The binder covers a patch of loops and strands on the MmcQ/YjbR family DNA-binding protein of Ornithobacterium rhinotracheale, where aromatic and methionine side chains lie among lysines and other polar groups. The binder is a nanobody, and both chains are numbered sequentially, without an antibody numbering scheme. Every structure and effect on binding described here comes from computation, not experiment.

Target sequence: MHIDQVRDLCLKLPFAEESMPFGENFLVFKIGGKMFALLFLTPGRRWINLKAEPSDVLKLKEEFATVMPAYHMNKKHWISVNFEEISPRDLADWVQQSYDLVKAKLPLKIRKNLI

Starting binder sequence: QVQLVETGGGLVQPGGSLRLSCTASGFTFHSYAMRWVRQAPGKGLEWLSGIISMNNYATYADSVKGRFTISRDNAKNTLYLQMNSLQPDDTAVYFCAAILVTDVVDMSDLGGVKYWGQGTQVTVSS

Predicted complex (target, then binder):
Amino acid sequence: MHIDQVRDLCLKLPFAEESMPFGENFLVFKIGGKMFALLFLTPGRRWINLKAEPSDVLKLKEEFATVMPAYHMNKKHWISVNFEEISPRDLADWVQQSYDLVKAKLPLKIRKNLI
Amino acid sequence: QVQLVETGGGLVQPGGSLRLSCTASGFTFHSYAMRWVRQAPGKGLEWLSGIISMNNYATYADSVKGRFTISRDNAKNTLYLQMNSLQPDDTAVYFCAAILVTDVVDMSDLGGVKYWGQGTQVTVSS
């Protein structure tokens, strides 16, 4: 999957917002003010960081050579995925799962505004 | 138990330098965006600088850009502020602050700060 397709995949999710709070080398996608994806824009870096359940983090790292711990985030809950070396279907599923996980943990008053 | 402890404050002459340290415990330091904030006598909080672990991306308020340098050592759970060319209007209590990197809206926005230090006094006078 190419980087522009990965960006569109994240932005198509309902109420997703993108921003660059960390400068021009990172694109952040949020739902209800909480990050669900971090896309690396640096040339030669083909990575996206996604949230996952701790059990899924362990399982995905065992099953996929292209999945690594997201060291600069909580690595119990975050993975780093090479989006050019994974099937588009798996990547789309993992982006959706990250979005759903983050959305489900939003405060109720914020979630009410995302219907 | 979470702690942020600032050290390195004191009295310095105009044009002098100080290095502040902020030592963290009780949380996963490298997952937090770290900030320096000051409060001058009788004034509100002023954001000075922020830094994240990813590529050590750092940003500064215009008032300190070129004079102050933020850095972090994730192995030591320590945040630093090197302050050069200090002037009397830099006199303040200096705080470190922590927010989860995943909660950052803008590096200069103090909303969502999860942990604050107790502060260290910096006094610039002849």
């Amino acid at each position: 999957m190419h980087i522009d397709q990965v960006r569109d995949l994240c932005l198509k999710l309902p109420f997703a917002e993108e921003s660059m709070p960390f400068g021009e080398n990172f694109l952040v996608f949020k739902i209800g003010g909480k990050m669900f994806a971090l896309l690396f824009l640096t040339p030669g870096r083909r990575w996206i960081n996604l949230k996952a359940e701790p059990s899924d983090v362990l399982k995905l790292k065992e099953e996929f050579a292209t999945v690594m711990p997201a060291y600069h985030m909580n690595k119990k809950h975050w993975i780093s995925v090479n989006f050019e070396e994974i099937s588009p279907r798996d990547l789309a599923d993992w982006v959706q799962q990250s979005y759903d996980l983050v959305k489900a943990k939003l405060p109720l008053k914020i979630r009410k505004n995302l219907i | 138990q979470v702690q942020l402890v600032e050290t390195g404050g004191g009295l310095v002459q105009p044009g002098g330098s100080l290095r502040l340290s902020c030592t963290a415990s009780g949380f996963t330091f490298h997952s937090y965006a770290m900030r320096w904030v000051r409060q001058a006598p009788g004034k509100g909080l002023e954001w000075l600088s922020g830094i994240i672990s990813m590529n050590n991306y750092a940003t500064y308020a215009d008032s300190v850009k070129g004079r102050f340098t933020i850095s972090r050592d994730n192995a030591k759970n320590t945040l630093y502020l090197q302050m050069n060319s200090l002037q009397p209007d830099d006199t303040a209590v200096y705080f470190c602050a922590a927010i989860l990197v995943t909660d950052v809206v803008d590096m200069s926005d103090l909303g969502g700060v999860k942990y604050w230090g107790q502060g260290t006094q910096v006094t610039v006078s002849s």

In the starting complex, the binder's CDR1 lies against target Y71 and M73, while CDR2 covers target F22, G23, F26, L38 and H72. CDR3 also meets target F22 and extends to K30, K34, M35 and W78. Each variant carries substitutions in the binder and is compared with the reference, the best design up to that point.

The first variant is S31E, at a CDR1 serine that rests against target M73. The substitution is expected to strengthen the complex. Glutamate keeps that contact and also reaches target N74, so its greater length probably lets it cover more of this loop. This variant becomes the reference.

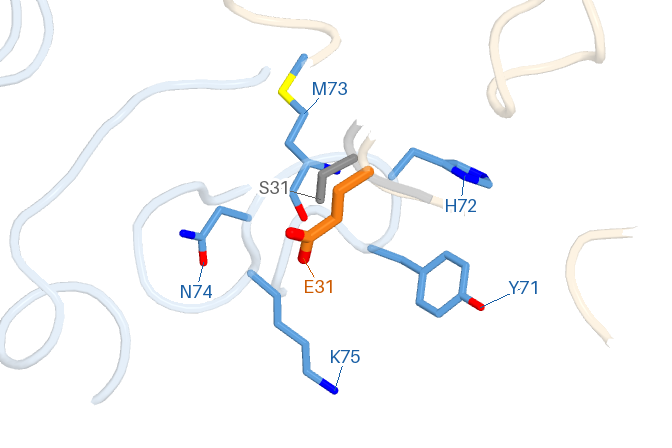
S31E is shown near target H72, M73 and N74, with the old side chain gray, the new one orange and target residues blue. These views use one predicted model apiece and draw its polar contacts as dashes; the text goes by what most predictions agree on, which may be fewer bonds.

V105T places a hydroxyl on a CDR3 side chain that only grazes target P21 and K30. The modeled complex suggests that binding stays about the same. Threonine brushes the same residues and target G33, and a swap of similar size at so peripheral a position probably matters little. The reference keeps V105.

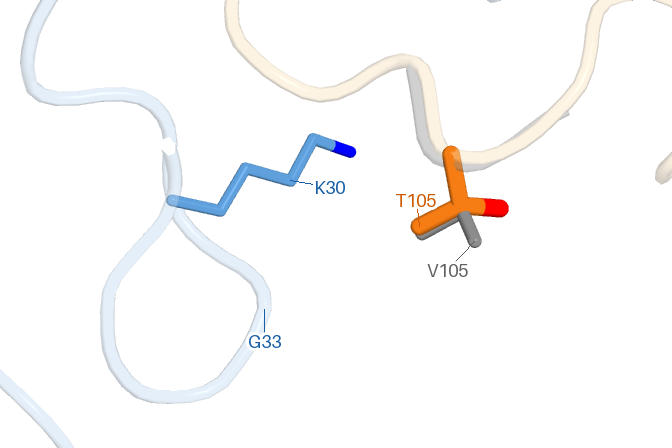
V105T is shown beside target K30 and G33.

T102D alters a CDR3 threonine that sits against target M35, M73 and W78. If the binder takes on this substitution, its engagement with the target will likely be severely impaired. No reliable pose emerges, so the new contacts are unknown. One plausible cost is that the short aspartate holds a charge against largely nonpolar side chains, with too little compensation for lost water. T102 stays.

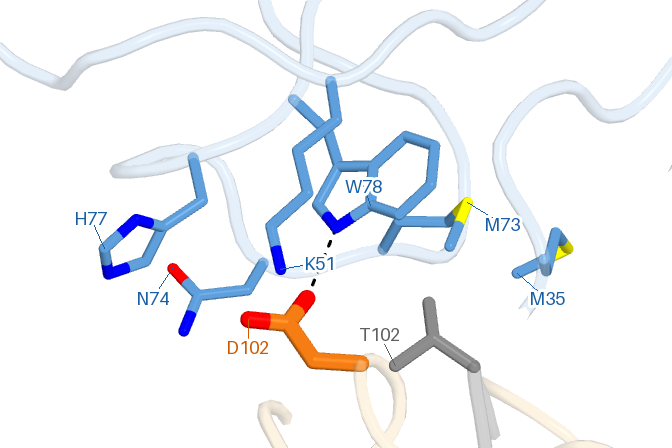
T102D is shown among target M35, K51, M73 and W78.

I52A+T102H shortens a CDR2 isoleucine that touches target F22 and puts a ring in place of the threonine beside target M35, M73 and W78. Against the reference, the pair is predicted to make a much poorer binder. The variant cannot be placed with confidence. Alanine may leave a gap, or histidine may crowd its neighbors, but the two effects cannot be separated. Neither substitution is kept.

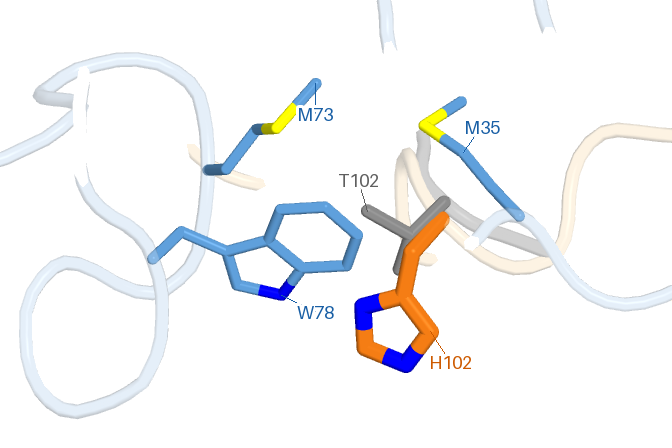
T102H is shown with target M35, M73 and W78, the variant laid onto the reference pose.

In M54Y+D106A, the CDR2 methionine being replaced contacts target F22, F26, L38 and H72, whereas the CDR3 aspartate has no steady partner on the target. The pair is expected to weaken the complex greatly, and it yields no dependable pose. A rigid tyrosine may fit poorly where flexible methionine bends among several side chains, although losing the aspartate could also disturb the shape of CDR3. The reference stands.

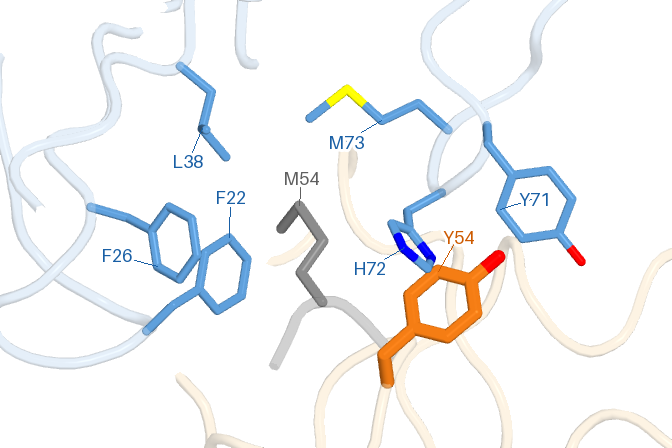
M54Y is shown with target F22, F26, L38 and H72, the variant laid onto the reference pose.

I52L+T102S moves the branch point of the side chain touching target F22 and removes a methyl group from the one touching target M35, M73 and W78. Modeling suggests that the pair loosens binding sharply, and the binding geometry is uncertain. Both substitutions are conservative, but both remove a beta branch, so exact shape may matter at one or both sites. The variant is set aside.

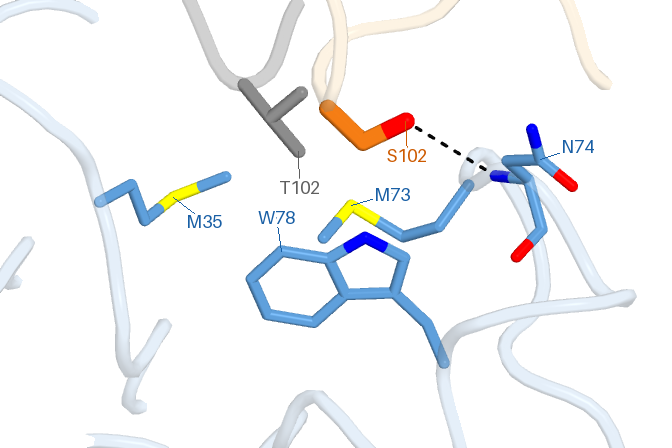
T102S is shown near target M35, M73, N74 and W78.

H30D+N55P replaces a CDR1 histidine that lies on target Y71 and hydrogen bonds to its backbone, along with a CDR2 asparagine that touches target F26. With these substitutions, engagement with the target will likely be impaired. Binder D30 hydrogen bonds to target H72, and the proline meets target F22, F26 and L38. Nearby, binder M54 trades target F22 and F26 for F40, and binder S53 loses a hydrogen bond to target H72. Proline may be reshaping CDR2 at the expense of the methionine's packing. The reference is unchanged.

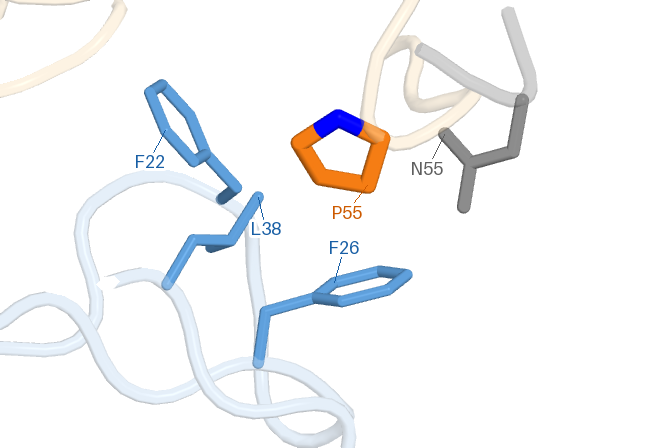
N55P is shown with target F22, F26 and L38, the reference binder laid onto the variant's pose.

H30D+I52V again replaces the histidine on target Y71, and now trims one carbon from the isoleucine on target F22. Against the reference, this pair is predicted to make a better binder. Binder D30 rests against target H72 and hydrogen bonds to it, while the valine preserves the contact with target F22. Binder S53 again loses its hydrogen bond, so that loss alone is unlikely to explain the previous result. The carboxylate may be a good partner for the target histidine, but either substitution could supply the gain. Both enter the reference.

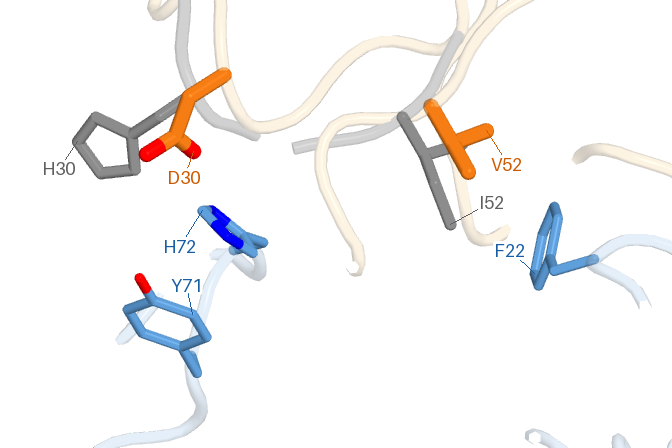
H30D+I52V is shown with target F22, Y71 and H72.

E31T+T102E changes the glutamate that touches target M73 and N74 and the threonine that contacts target M35, M73 and W78. In this reference, binder T102 also shares a main-chain hydrogen bond with target M35. The pair is expected to leave the complex about as stable as before. Binder E102 stays against target M35 and W78, hydrogen bonds to the tryptophan and forms a salt bridge with target K51. Binder T31 touches target H72 and M73, and binder D30 loses its hydrogen bond. Glutamate may reach polar partners that aspartate serves poorly at position 102, and gains there may offset losses in CDR1. The variant is not carried forward.

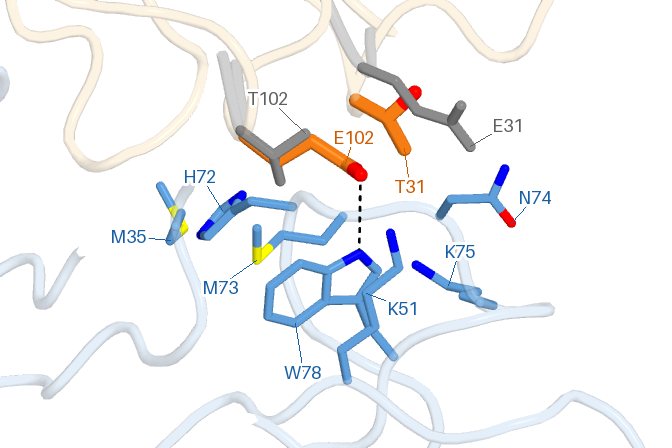
E31T+T102E is shown with target M35, K51, H72, M73 and W78.

T102F+D103E enlarges two CDR3 neighbors, the threonine on target M35, M73 and W78 and the aspartate that forms a salt bridge with target K34. Modeling suggests much looser binding and offers no trustworthy pose. Phenylalanine may be too bulky despite the nonpolar surroundings, or the longer acid may misalign the salt bridge. Both reference residues stay.

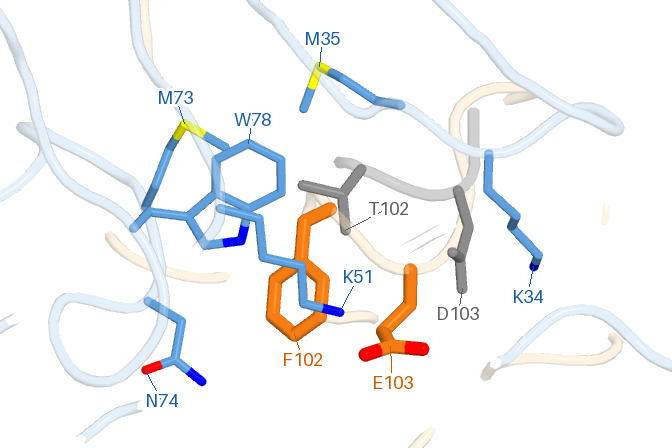
T102F+D103E is shown with target K34, M35, M73 and W78.

T102I+M107Y makes the same threonine fully nonpolar and replaces a CDR3 methionine that leans on target F22. If the binder takes on both, its engagement will likely be greatly impaired. Its position on the target is unresolved. The larger isoleucine may fit poorly, the threonine hydroxyl may be missed, or tyrosine may crowd the side chains gathered around target F22. The pair is dropped.

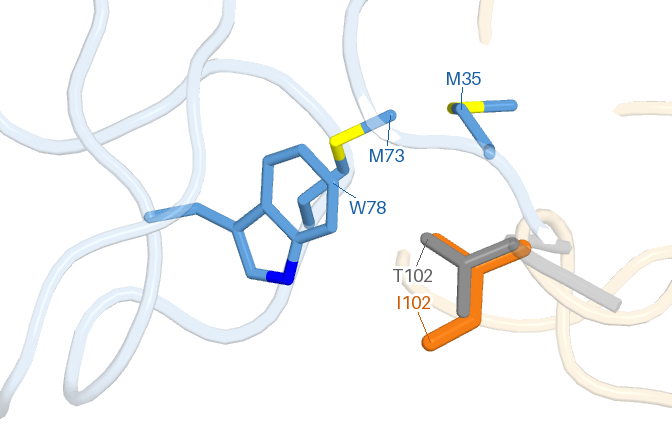
T102I is shown beside target M35, M73 and W78.

E31S+Y57D restores serine where glutamate touches target M73 and N74, and replaces a CDR2 tyrosine lying across target F22 and G23. Relative to the reference, the result is predicted to be a far poorer binder, with no convincing pose. The reversion undoes an earlier gain, and exchanging a broad ring for a small charged group probably sacrifices packing as well. The reference keeps E31 and Y57.

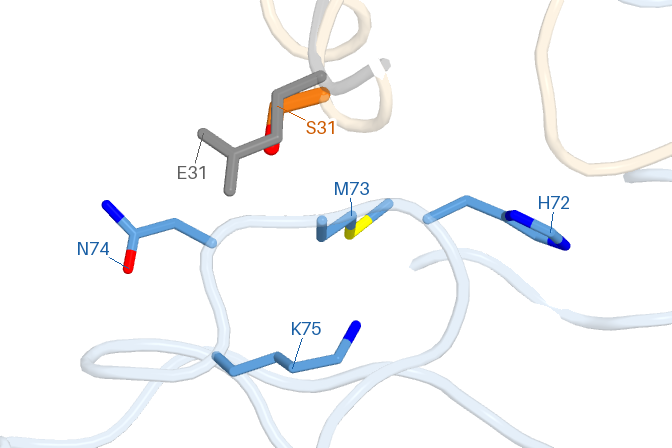
E31S is shown near target H72, M73, N74 and K75.

N55D+V105L adds a negative charge where asparagine touches target F26 and lengthens the valine that skims target P21, K30 and G33. The pair is expected to strengthen the complex. Binder D55 retains the contact with target F26 and adds a hydrogen bond to target N25 and a salt bridge with target R45. Binder S53 regains its hydrogen bond to target H72, while the leucine remains peripheral. The new polar contacts offer a plausible explanation, although neither substitution is tested alone. This variant becomes the reference.

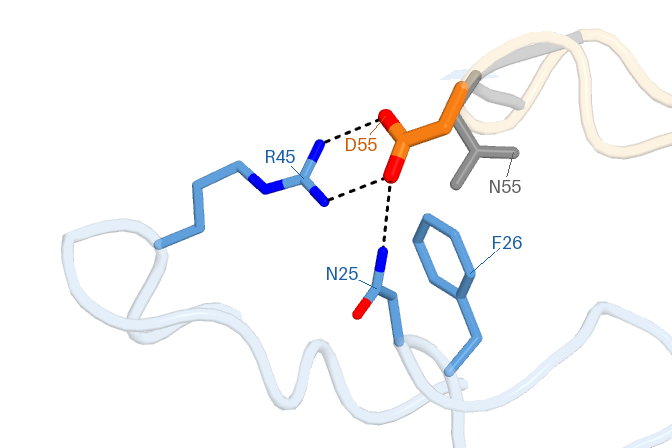
N55D is shown with target N25, F26 and R45.

T102I+D106E replaces the threonine on target M35, M73 and W78 and extends a CDR3 aspartate that now lightly brushes target P21. Modeling suggests that binding loosens greatly, and no contacts can be assigned with confidence. Isoleucine at position 102 has now fared badly with two different partners, which casts suspicion on it without isolating its effect. Neither substitution is retained.

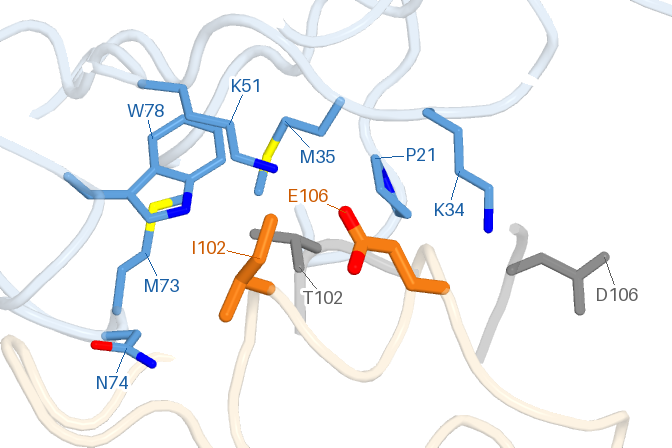
T102I+D106E is shown with target P21, M35, M73 and W78.

Y57N substitutes a small amide for the ring that covers target F22 and G23. With this change, engagement with the target will likely be severely impaired. Asparagine still touches target F22 and even hydrogen bonds to its backbone, but the contact with target G23 disappears. The added bond apparently cannot repay the loss of a broad aromatic surface. Y57 stays in the reference.

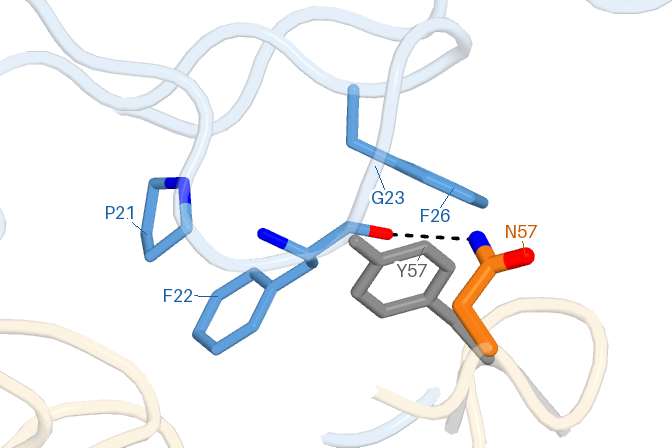
Y57N is shown beside target P21, F22, G23 and F26.

D55I puts a nonpolar side chain in place of the aspartate that touches target F26 and pairs with target N25 and R45. Against the reference, it is predicted to make a much poorer binder, and no reliable pose is found. Isoleucine can form neither the side-chain hydrogen bond nor the salt bridge, and its branched shape may also strain the CDR2 loop. The reference keeps D55.

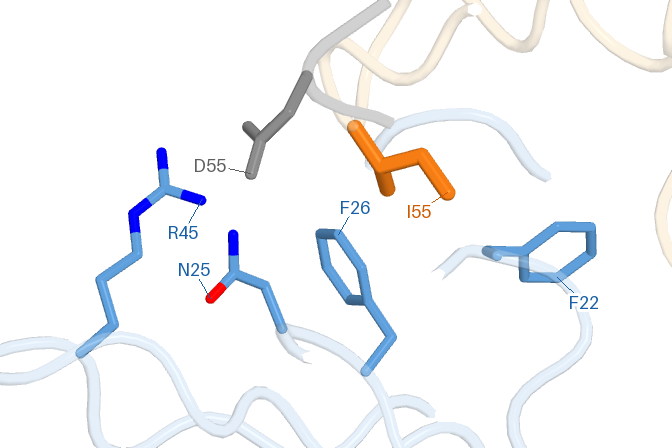
D55I is shown with target F22, N25, F26 and R45.

The best design overall carries H30D+S31E+I52V+N55D+V105L. It is predicted to bind far better than the starting design, and its interface is modeled with moderate confidence.

Final binder sequence: QVQLVETGGGLVQPGGSLRLSCTASGFTFDEYAMRWVRQAPGKGLEWLSGIVSMDNYATYADSVKGRFTISRDNAKNTLYLQMNSLQPDDTAVYFCAAILVTDVLDMSDLGGVKYWGQGTQVTVSS

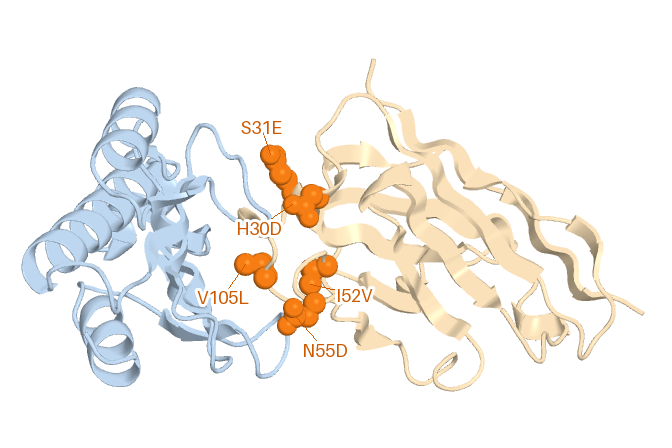
The final complex is shown with the target pale blue, the binder pale orange and the side chains that differ from the start as orange spheres.

The predictions favor a binder that surrounds target F22 with closely fitted hydrophobic side chains, here V52, M54, Y57, V101, V104 and M107. Binder position 57 appears to need a broad ring, and the flexible methionines are best retained, since variants with tyrosine at 54 or 107 fare poorly, though each carries a second substitution.

Around this core, the predictions favor acidic residues with specific partners. Binder D55 pairs with target N25 and R45, binder D103 with target K34, and binder D30 joins S53 in hydrogen bonding to target H72. Binder E31 spans target M73 and N74. Against target M35, M73 and W78, threonine remains the choice at binder position 102, with glutamate a possible alternative seen only alongside E31T. Binder position 105 seems to allow some freedom. The changes to avoid are small polar residues at 57, isoleucine at 55 and aspartate at 102, and, less certainly, proline at 55, alanine or leucine at 52, and serine, isoleucine or a ring at 102.